This walk-through follows a nanobody against an HTH araC/xylS-type domain-containing protein from Verrucomicrobiota. Domains of this family typically bind DNA and regulate transcription.

Target sequence: MMMRTGQKPDGSLHLAVTEVAARRSTDVLFAKDEAVKRAVAYIRQHAAENIYVEDVVRASGISRSGLQRRFSSVLGKSVLHEIQRARIARVQSLLRTTDLKLAAIAESCDFPDTPRLHVLFRQFTNRTPGEYRAMFRKK
Starting nanobody: QVQLVESGGGLVQAGDSLRLSCAASGRQKIILLKGWFRQAPGKERERVASITTGEKTKDYADSVKGRFTISRDNAKRTLYLQMNTLKPEDTAVYYCAADDPGQTRYWGQGTQVTVSS

The two are predicted to dock like this:
Amino acid sequence: MMMRTGQKPDGSLHLAVTEVAARRSTDVLFAKDEAVKRAVAYIRQHAAENIYVEDVVRASGISRSGLQRRFSSVLGKSVLHEIQRARIARVQSLLRTTDLKLAAIAESCDFPDTPRLHVLFRQFTNRTPGEYRAMFRKK
Amino acid sequence: QVQLVESGGGLVQAGDSLRLSCAASGRQKIILLKGWFRQAPGKERERVASITTGEKTKDYADSVKGRFTISRDNAKRTLYLQMNTLKPEDTAVYYCAADDPGQTRYWGQGTQVTVSS
Repeated sequence: MMMRTGQKPDGSLHLAVTEVAARRSTDVLFAKDEAVKRAVAYIRQHAAENIYVEDVVRASGISRSGLQRRFSSVLGKSVLHEIQRARIARVQSLLRTTDLKLAAIAESCDFPDTPRLHVLFRQFTNRTPGEYRAMFRKK
Repeated sequence: QVQLVESGGGLVQAGDSLRLSCAASGRQKIILLKGWFRQAPGKERERVASITTGEKTKDYADSVKGRFTISRDNAKRTLYLQMNTLKPEDTAVYYCAADDPGQTRYWGQGTQVTVSS
């Protein structure tokens, strides 16, 4: 799998090395955990839609508490975190590839309003949506 | 705690209209009323209609397009389904659904709609 490293914070070399070591460990655990693999595949396959925790749990084939525990140990993240990362990736794609105003992007990605989109976007990217879009604009 | 209460169901004849309402009550949390679903006996729950935050995008099952209209009144925390030209195949328990920011979906208890031929 190709690694994307374009949006690293300050100290990116140190973080990149640490992230690579952690990713190798989680890649081995991920390869062995079929329930986590099914859950991740569901999130990826439905990334353009609204994704609910209960649907990811159902796709995994195990209980909600079992899946949350395995997500924590295998990926170091919660199920909700991975769903929200997928939602933000969709927002990022629209910011890069369209001229849609933020309200229209919030509508397309089914956020309750633009303030909620801003909050979640900053949590995952450390930027506002406008700052992110400016990085890719010519004019 | 959030509760969703559907109302407006009943027994009607084919061709009649009904309007369903879903009221959200309980503790003050961010909750977005999102859609109507139905479940006929022996069948899986299916989506009937959904609406986005801005109300600009409404999506309908093919079987109800042109006959049903979804709307939302955010001030009253109420979701509506106007059902026109009802058919016997519309007979089901109708449920409303709402979402919170934690990607959790909440369901109402349902209201029975029965359409006789």

The site on the target combines helix residues (Val53, Glu54, Arg64, Leu80, Ile83, Arg87 and Glu107) with loop residues (Ile51, Tyr52, Asp110, Phe111 and Pro112). It therefore offers acids, bases, an aromatic ring and some greasy surface.

In the starting model, the binder's CDR1 contributed Lys34, which formed a salt bridge with the target's Asp110. In CDR2, Thr52, Lys56 and Thr57 gathered around the target's Glu107, while Thr53 rested on Phe111 and Pro112. In CDR3, Asp99 and Arg105 both hydrogen-bonded to the target's Tyr52, although Asp99 also sat near Asp110, a like charge. Pro101 used its backbone to reach Gln84, and Gln103 lay between Ile51, Val53, Leu80 and Ile83.

All structures and outcomes here are computed: each effect is an interface score from a structure prediction model, with no experiment behind it. Each candidate is compared with the working design, meaning the best one so far.

## Candidate 1: I30Y and T57N

So, the variant with I30Y and T57N versus the working design: it was predicted to bind far weaker, and the starting nanobody stayed in place. Ile30, in CDR1, had only grazed the target's Arg116. Thr57, in CDR2, had hydrogen-bonded to Glu107 through both backbone and side chain. The model found no reliable placement for the variant, so its contacts cannot explain the loss or divide the blame between the two mutations.

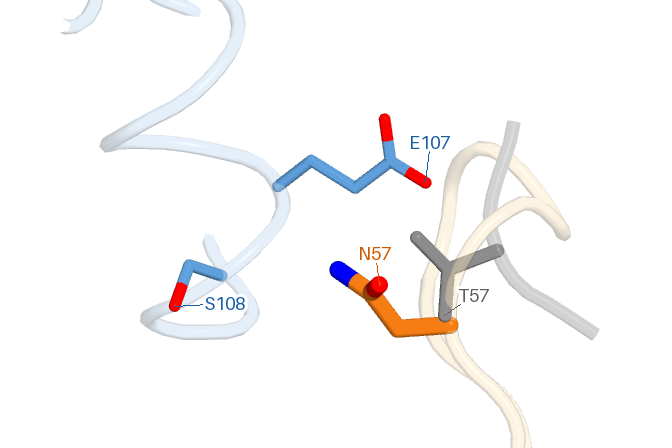
T57N near the target's Glu107 and Ser108, with the old side chain in gray, the new one in orange and target residues in blue. Here and below, any dashes link polar atoms that lie close in one sampled model; only those that persist from model to model count as bonds in the text.

## Candidate 2: K29D and D99K

It was through K29D and D99K that the binder was modified, and its predicted affinity for the target rose; this became the working design. Residue 29, in CDR1, had no steady target contact before or after. In CDR3, Asp99 had hydrogen-bonded to Tyr52 while sitting near the like-charged Asp110. Lys99 gave up that hydrogen bond but still packed against Tyr52, and it formed a salt bridge with Asp110. Replacing repulsion with attraction probably helped, despite the target's Arg87 lying nearby, though the two mutations were not separated.

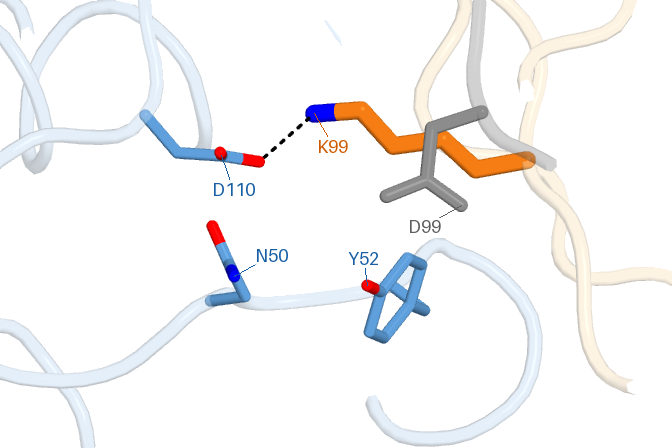
D99K beside the target's Asn50, Tyr52 and Asp110.

## Candidate 3: K34D and G54E

Looking at K34D and G54E, the predicted binding verdict was strongly unfavorable, and the working design was unchanged. Lys34 had paired with the target's Asp110, and Gly54, in CDR2, had lightly touched Glu107, Phe111 and Pro112. The variant's placement was too uncertain to read contacts from. A plausible reason is that both mutations brought negative charge towards target acids, but neither was tested alone here.

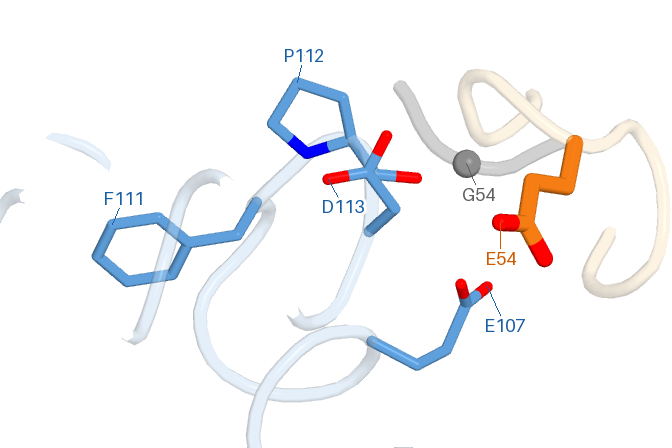
G54E, laid onto the earlier design's pose, near the target's Glu107, Phe111, Pro112 and Asp113.

## Candidate 4: K34H

Incorporating K34H was predicted to reduce affinity, so the working design was kept. Lys34's salt bridge with the target's Asp110 disappeared, and His34 made only slight contact with Tyr52. Elsewhere, the binder's Arg105 gained a salt bridge with the target's Asp55, which evidently did not compensate. Because this mutation stood alone, the predicted loss can be assigned to it, probably through the missing charge pair.

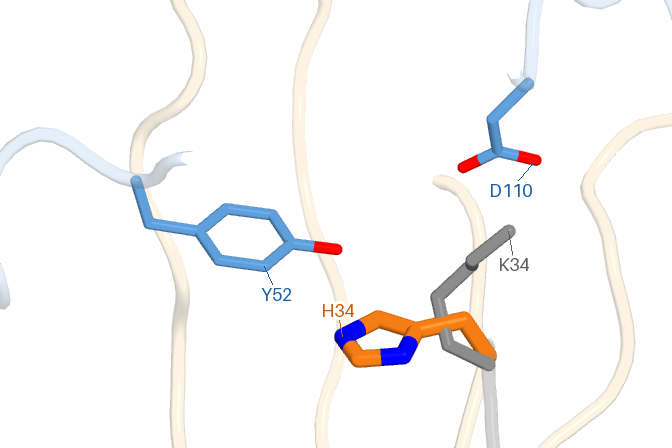
K34H with the target's Tyr52 and Asp110.

## Candidate 5: L32F, Q103R and T104N

Following L32F, Q103R and T104N, predicted binding to the target was enhanced, and the triple variant became the working design. In CDR1, Leu32 had lacked steady contact, whereas Phe32 packed against the target's Pro112. In CDR3, Arg103 kept the hydrogen bonds to Ile51 and Val53 and spread over Tyr52, Leu80, Gln84 and Arg87, the last being a like charge. Asn104 hydrogen-bonded to Arg64, which Thr104 had merely brushed. Arg105 also came to pack on Glu54. The added contacts may explain the gain, but the share owed to each mutation is unknown.

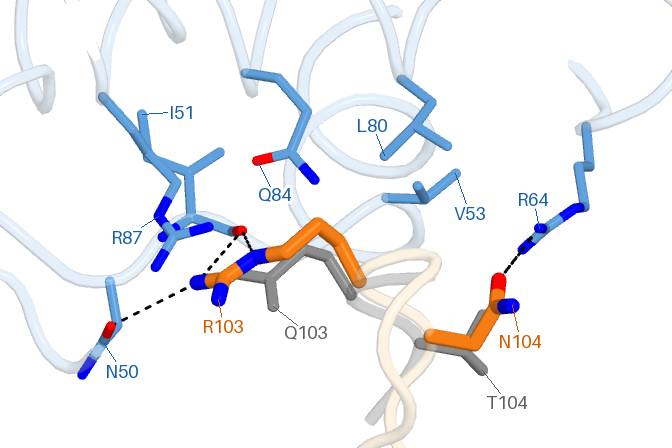
Q103R and T104N among the target's Asn50, Ile51, Val53, Arg64, Leu80, Gln84 and Arg87.

## Candidate 6: T52N and K56G

So, the variant with T52N and K56G versus the working design: binding was predicted to be far weaker, and the working design remained. Both positions are in CDR2 and faced the target's Glu107, with Thr52 hydrogen-bonding to it and packing there, and Lys56 packing alongside. K56G removed a positively charged side chain next to an acid, which may have hurt. With no dependable pose for the pair, the effect of each mutation stays unresolved.

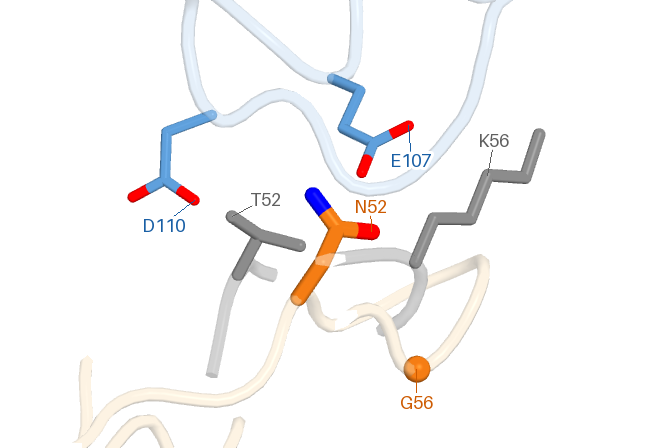
T52N and K56G near the target's Glu107 and Asp110.

## Candidate 7: R103E

It was through R103E that the binder was modified, and its predicted affinity for the target rose again, making this the working design. Arg103 had touched more of the target but sat close to Arg87, a like charge. Glu103 lost the contacts with Ile51, Tyr52 and Gln84, yet kept its backbone hydrogen bond with Val53 and its packing on Leu80, and it formed a salt bridge with Arg87. As the only mutation, it accounts for the predicted gain, most likely because opposite charges now met.

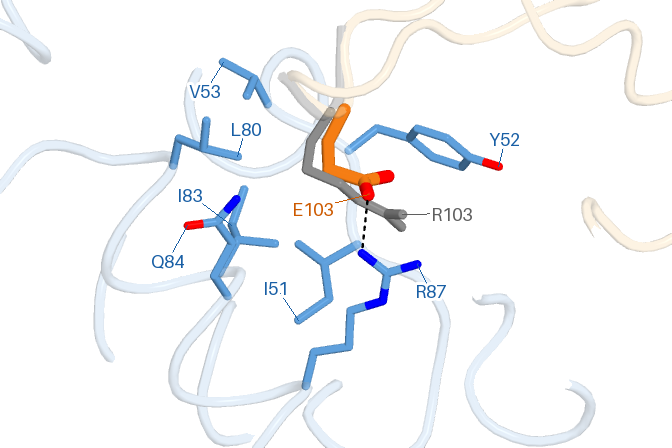
R103E surrounded by the target's Ile51, Tyr52, Val53, Leu80, Ile83, Gln84 and Arg87.

## Candidate 8: G54N and E103M

Looking at G54N and E103M, the predicted binding verdict was unfavorable, and the working design stayed. Asn54 packed on the target's Glu107. Met103 kept the backbone link to Val53 and packed on Tyr52, Leu80 and Arg87, but could not preserve the salt bridge. Nearby, the binder's Thr52 lost its hydrogen bond to Glu107, and Thr53 lost its packing on Asp110 and Phe111. The uncharged Met103 probably contributed to the loss, although G54N may have too.

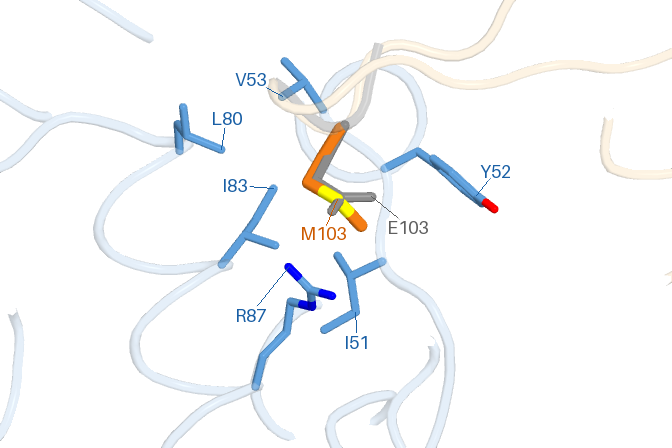
E103M among the target's Ile51, Tyr52, Val53, Leu80, Ile83 and Arg87.

## Candidate 9: E55T, T57S and K99P

Incorporating E55T, T57S and K99P was predicted to reduce affinity greatly, and the working design was retained. In CDR2, Glu55 had only skimmed the target's Glu107, while Thr57 had hydrogen-bonded to it. In CDR3, Lys99 had supplied the salt bridge with Asp110, a charge proline cannot replace. That is a likely contributor, but the model settled on no trustworthy pose and the three mutations were never separated.

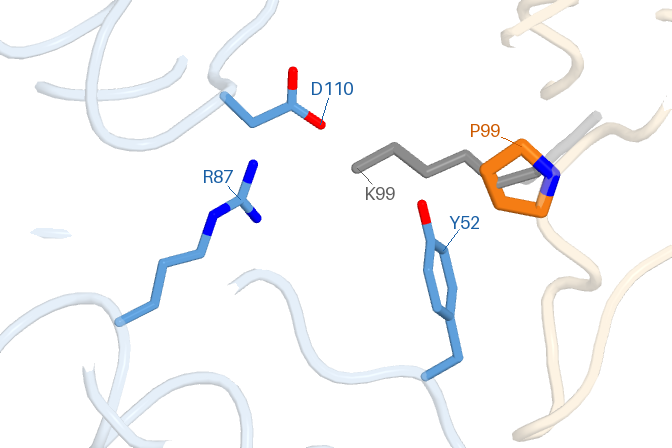
K99P, laid onto the earlier design's pose, near the target's Tyr52, Arg87 and Asp110.

## Candidate 10: K34R, T52R and T57I

Following K34R, T52R and T57I, predicted binding to the target was greatly reduced, leaving the working design as it was. Arg34 kept the salt bridge with Asp110 and added contact with Asn50. Arg52, however, hydrogen-bonded to the backbone of Ala48 and Ser108 instead of engaging Glu107, and Ile57 lost both hydrogen bonds to that acid. Lys99 gained hydrogen bonds to Asn50 and Ile51, while Arg105 lost its own to Tyr52. The weakened polar contact with Glu107 is a reasonable suspect, but the mutations came together.

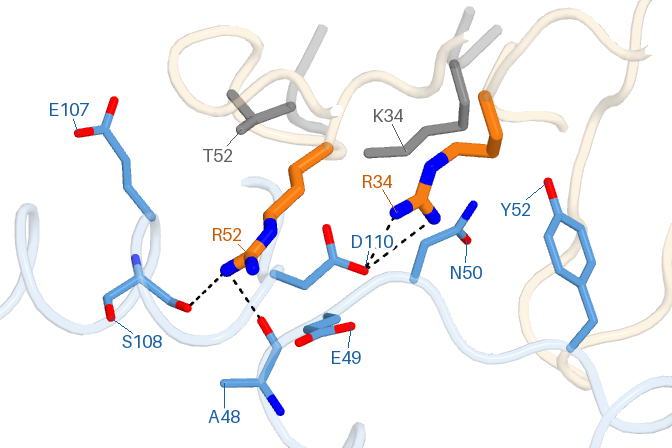
K34R and T52R near the target's Ala48, Glu49, Asn50, Tyr52, Glu107, Ser108 and Asp110.

## Candidate 11: T57N

So, the T57N variant versus the working design: the two were predicted to bind about the same, and the working design was not replaced. Asn57 kept both the backbone and side-chain hydrogen bonds to the target's Glu107 and packed on it as well. Asparagine is polar like threonine, which probably explains the tolerance. The result also suggests that T57N alone was not behind the first candidate's large loss, though the background had changed since then.

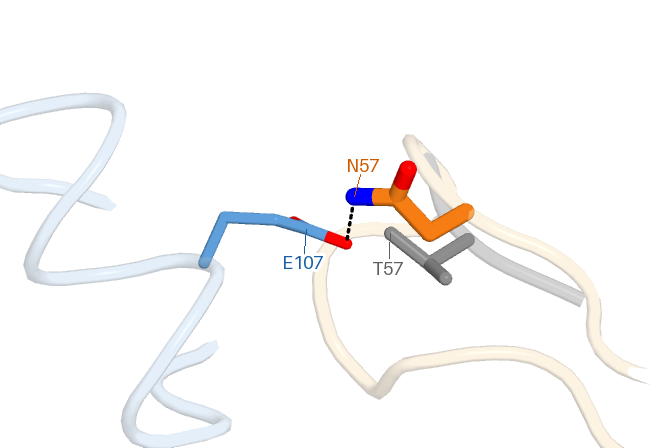
T57N beside the target's Glu107.

## Candidate 12: G54L

It was through G54L that the binder was modified, and its predicted affinity for the target fell sharply; the working design stood. Gly54 had made only light contact, whereas Leu54 packed on the target's Ala106, Glu107 and Pro112. Meanwhile, the neighboring Thr53 lost its packing on Asp110. More contact did not mean better predicted binding, and the contacts alone do not account for so large a drop. Leucine's bulk may have disturbed a close fit.

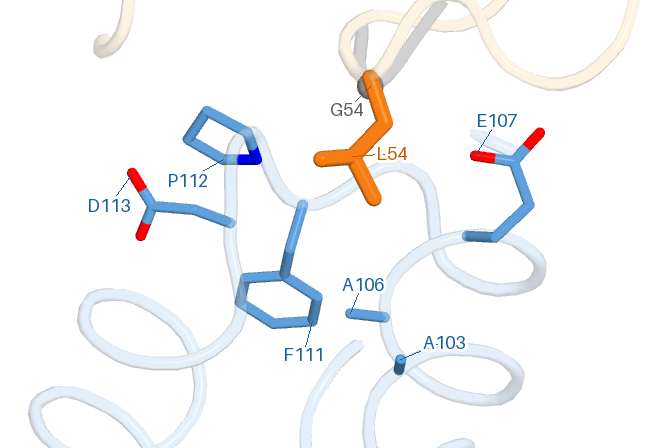
G54L near the target's Ala103, Ala106, Glu107, Phe111, Pro112 and Asp113.

## Candidate 13: F32M, K34Y and G102F

Looking at F32M, K34Y and G102F, the predicted binding verdict was heavily unfavorable, with the working design carried on. Phe32 had packed on the target's Pro112, Lys34 had paired with Asp110, and Gly102, in CDR3, had lightly met Val53 and Leu80. Tyrosine cannot supply lysine's positive charge, so losing that pair probably mattered. No clear pose emerged, and the other two mutations cannot be judged separately.

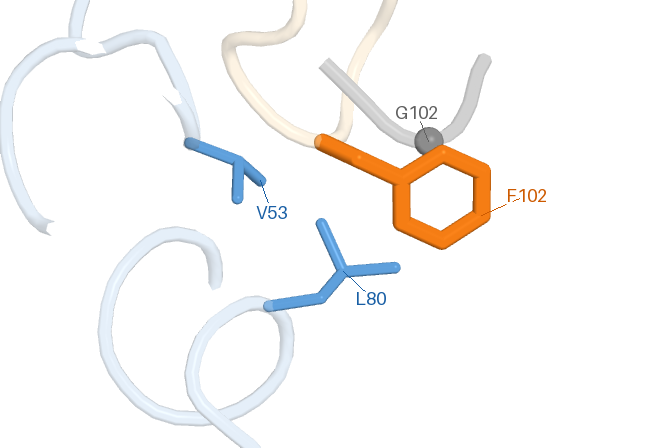
G102F, laid onto the earlier design's pose, near the target's Val53 and Leu80.

## Candidate 14: T52S, N104A and R105K

Incorporating T52S, N104A and R105K was predicted to reduce affinity by a wide margin, and the working design held. Thr52 had engaged the target's Glu107, Asn104 had hydrogen-bonded to Arg64, and Arg105 had hydrogen-bonded to Tyr52 while packing on Tyr52 and Glu54. Alanine's side chain cannot hydrogen-bond, so N104A may have cost something. The other two replacements were conservative, and without a confident model the size of the drop remains unexplained.

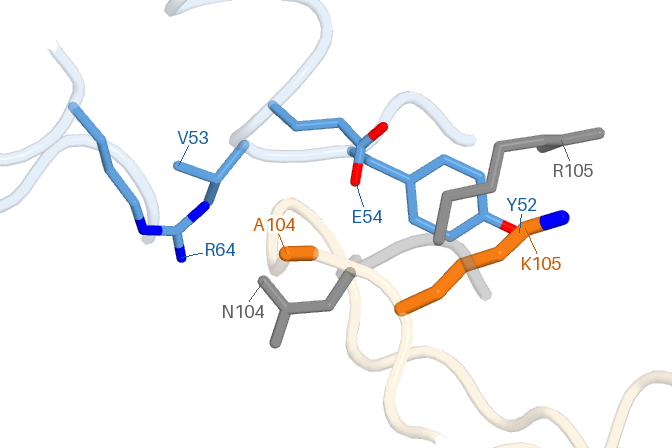
N104A and R105K near the target's Tyr52, Val53, Glu54 and Arg64.

## Candidate 15: T52D and N104T

Following T52D and N104T, predicted binding to the target was severely reduced, and the working design continued. Thr52 had hydrogen-bonded to and packed on the target's Glu107, and Asn104 had hydrogen-bonded to Arg64. Asp52 would place a negative charge near an acid, a likely source of repulsion. The pose was unreliable, however, and the contribution of N104T is not known.

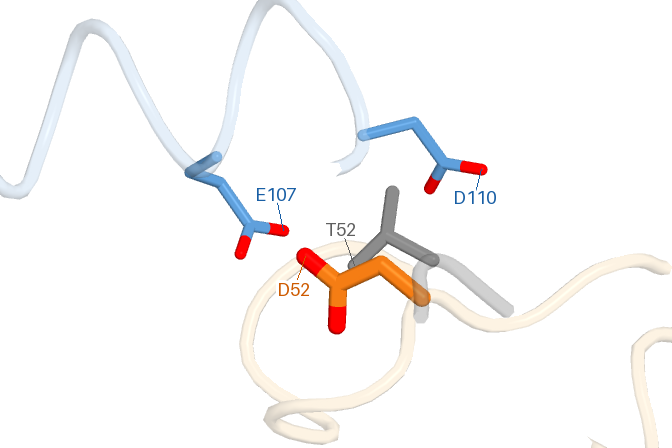
T52D, laid onto the earlier design's pose, near the target's Glu107 and Asp110.

## Candidate 16: T52V, T53R and G102T

So, the variant with T52V, T53R and G102T versus the working design: it was predicted to bind far weaker, and the working design kept its place. Thr52 had hydrogen-bonded to the target's Glu107. Thr53 had hydrogen-bonded to Asp110 through backbone and side chain, and had packed on Asp110, Phe111 and Pro112. Gly102 had made slight contact with Val53 and Leu80. Valine's side chain cannot hydrogen-bond, which may be part of the loss, but no firm pose was available to apportion it.

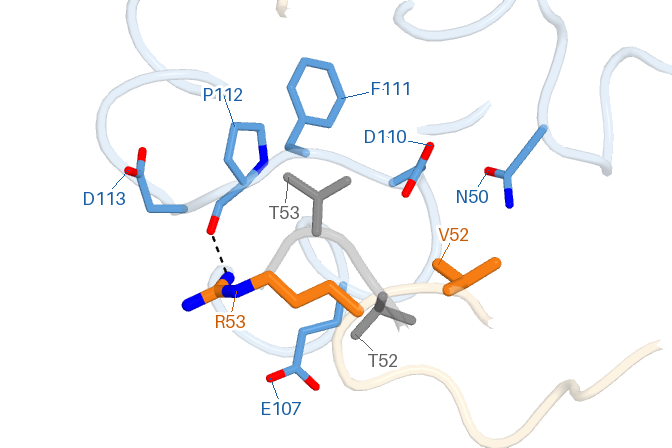
T52V and T53R near the target's Asn50, Glu107, Asp110, Phe111, Pro112 and Asp113.

## Candidate 17: G54I and E103K

It was through G54I and E103K that the binder was modified, and its predicted affinity for the target dropped steeply, so the working design was not displaced. Gly54 had touched its surroundings lightly, while Glu103 had held the salt bridge with the target's Arg87. Lys103 would exchange that attraction for like charge, a probable contributor. G54I came along with it, and the uncertain pose leaves their shares open.

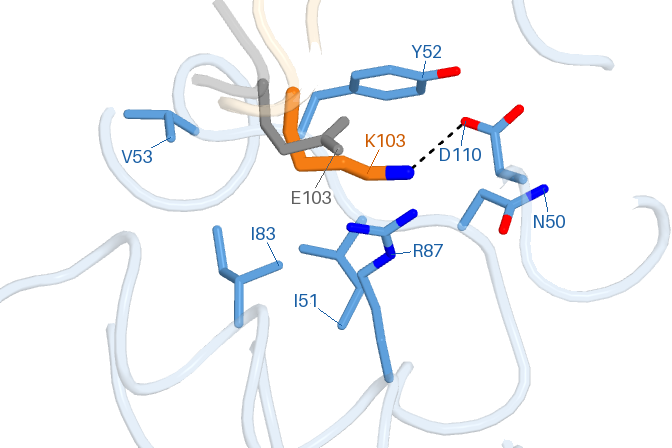
E103K among the target's Asn50, Ile51, Tyr52, Val53, Ile83, Arg87 and Asp110.

## The final design and what the target wants

The best design overall was the one reached with R103E. It differs from the starting nanobody by K29D, L32F, D99K, Q103E and T104N, and its predicted binding is far stronger.

Final design: QVQLVESGGGLVQAGDSLRLSCAASGRQDIIFLKGWFRQAPGKERERVASITTGEKTKDYADSVKGRFTISRDNAKRTLYLQMNTLKPEDTAVYYCAAKDPGENRYWGQGTQVTVSS

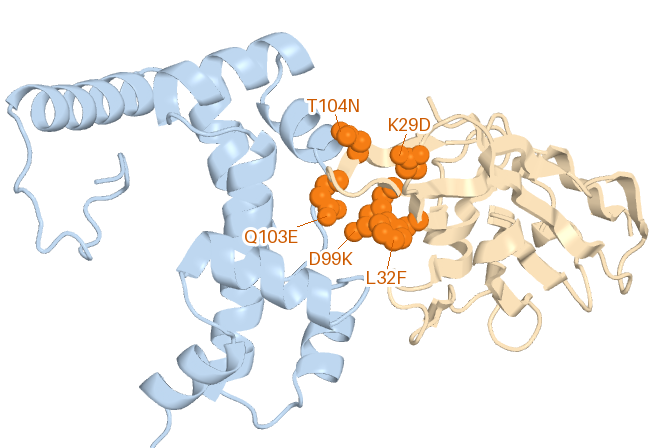
The whole final complex, with the target in pale blue, the binder in pale orange and the side chains that differ from the start as orange spheres.

The predictions favor a binder whose charges complement the target's. Lysine at positions 34 and 99 suits Asp110, and glutamate at 103 suits Arg87. The evidence is firmest for Lys34 over histidine and for Glu103 over arginine, since those changes were tested alone. Arginine at 34 kept the salt bridge, but it appeared only within a losing combination. Lys99 arrived together with K29D, so its separate value is likely rather than shown.

Around Glu107, small polar side chains look best. Threonine and asparagine were predicted to be equivalent at 57. Threonine is the safest choice at 52, where asparagine, arginine, serine, aspartate and valine all appeared in losing combinations, though never alone. Lys56 and Thr53 also seem worth keeping, on similarly mixed evidence.

Position 54 is best left as glycine. Leucine alone was predicted to be costly, and glutamate, asparagine and isoleucine each featured in weaker variants. Gly102 also merits caution, as both of its replacements came in losing groups.

At the edges, Phe32 against Pro112, Asn104 with Arg64, and Arg105 with Tyr52 and Glu54 form a sensible supporting set, but none was isolated. The main things to avoid are like charges facing Asp110, Glu107 or Arg87, and the assumption that extra contact always improves predicted binding.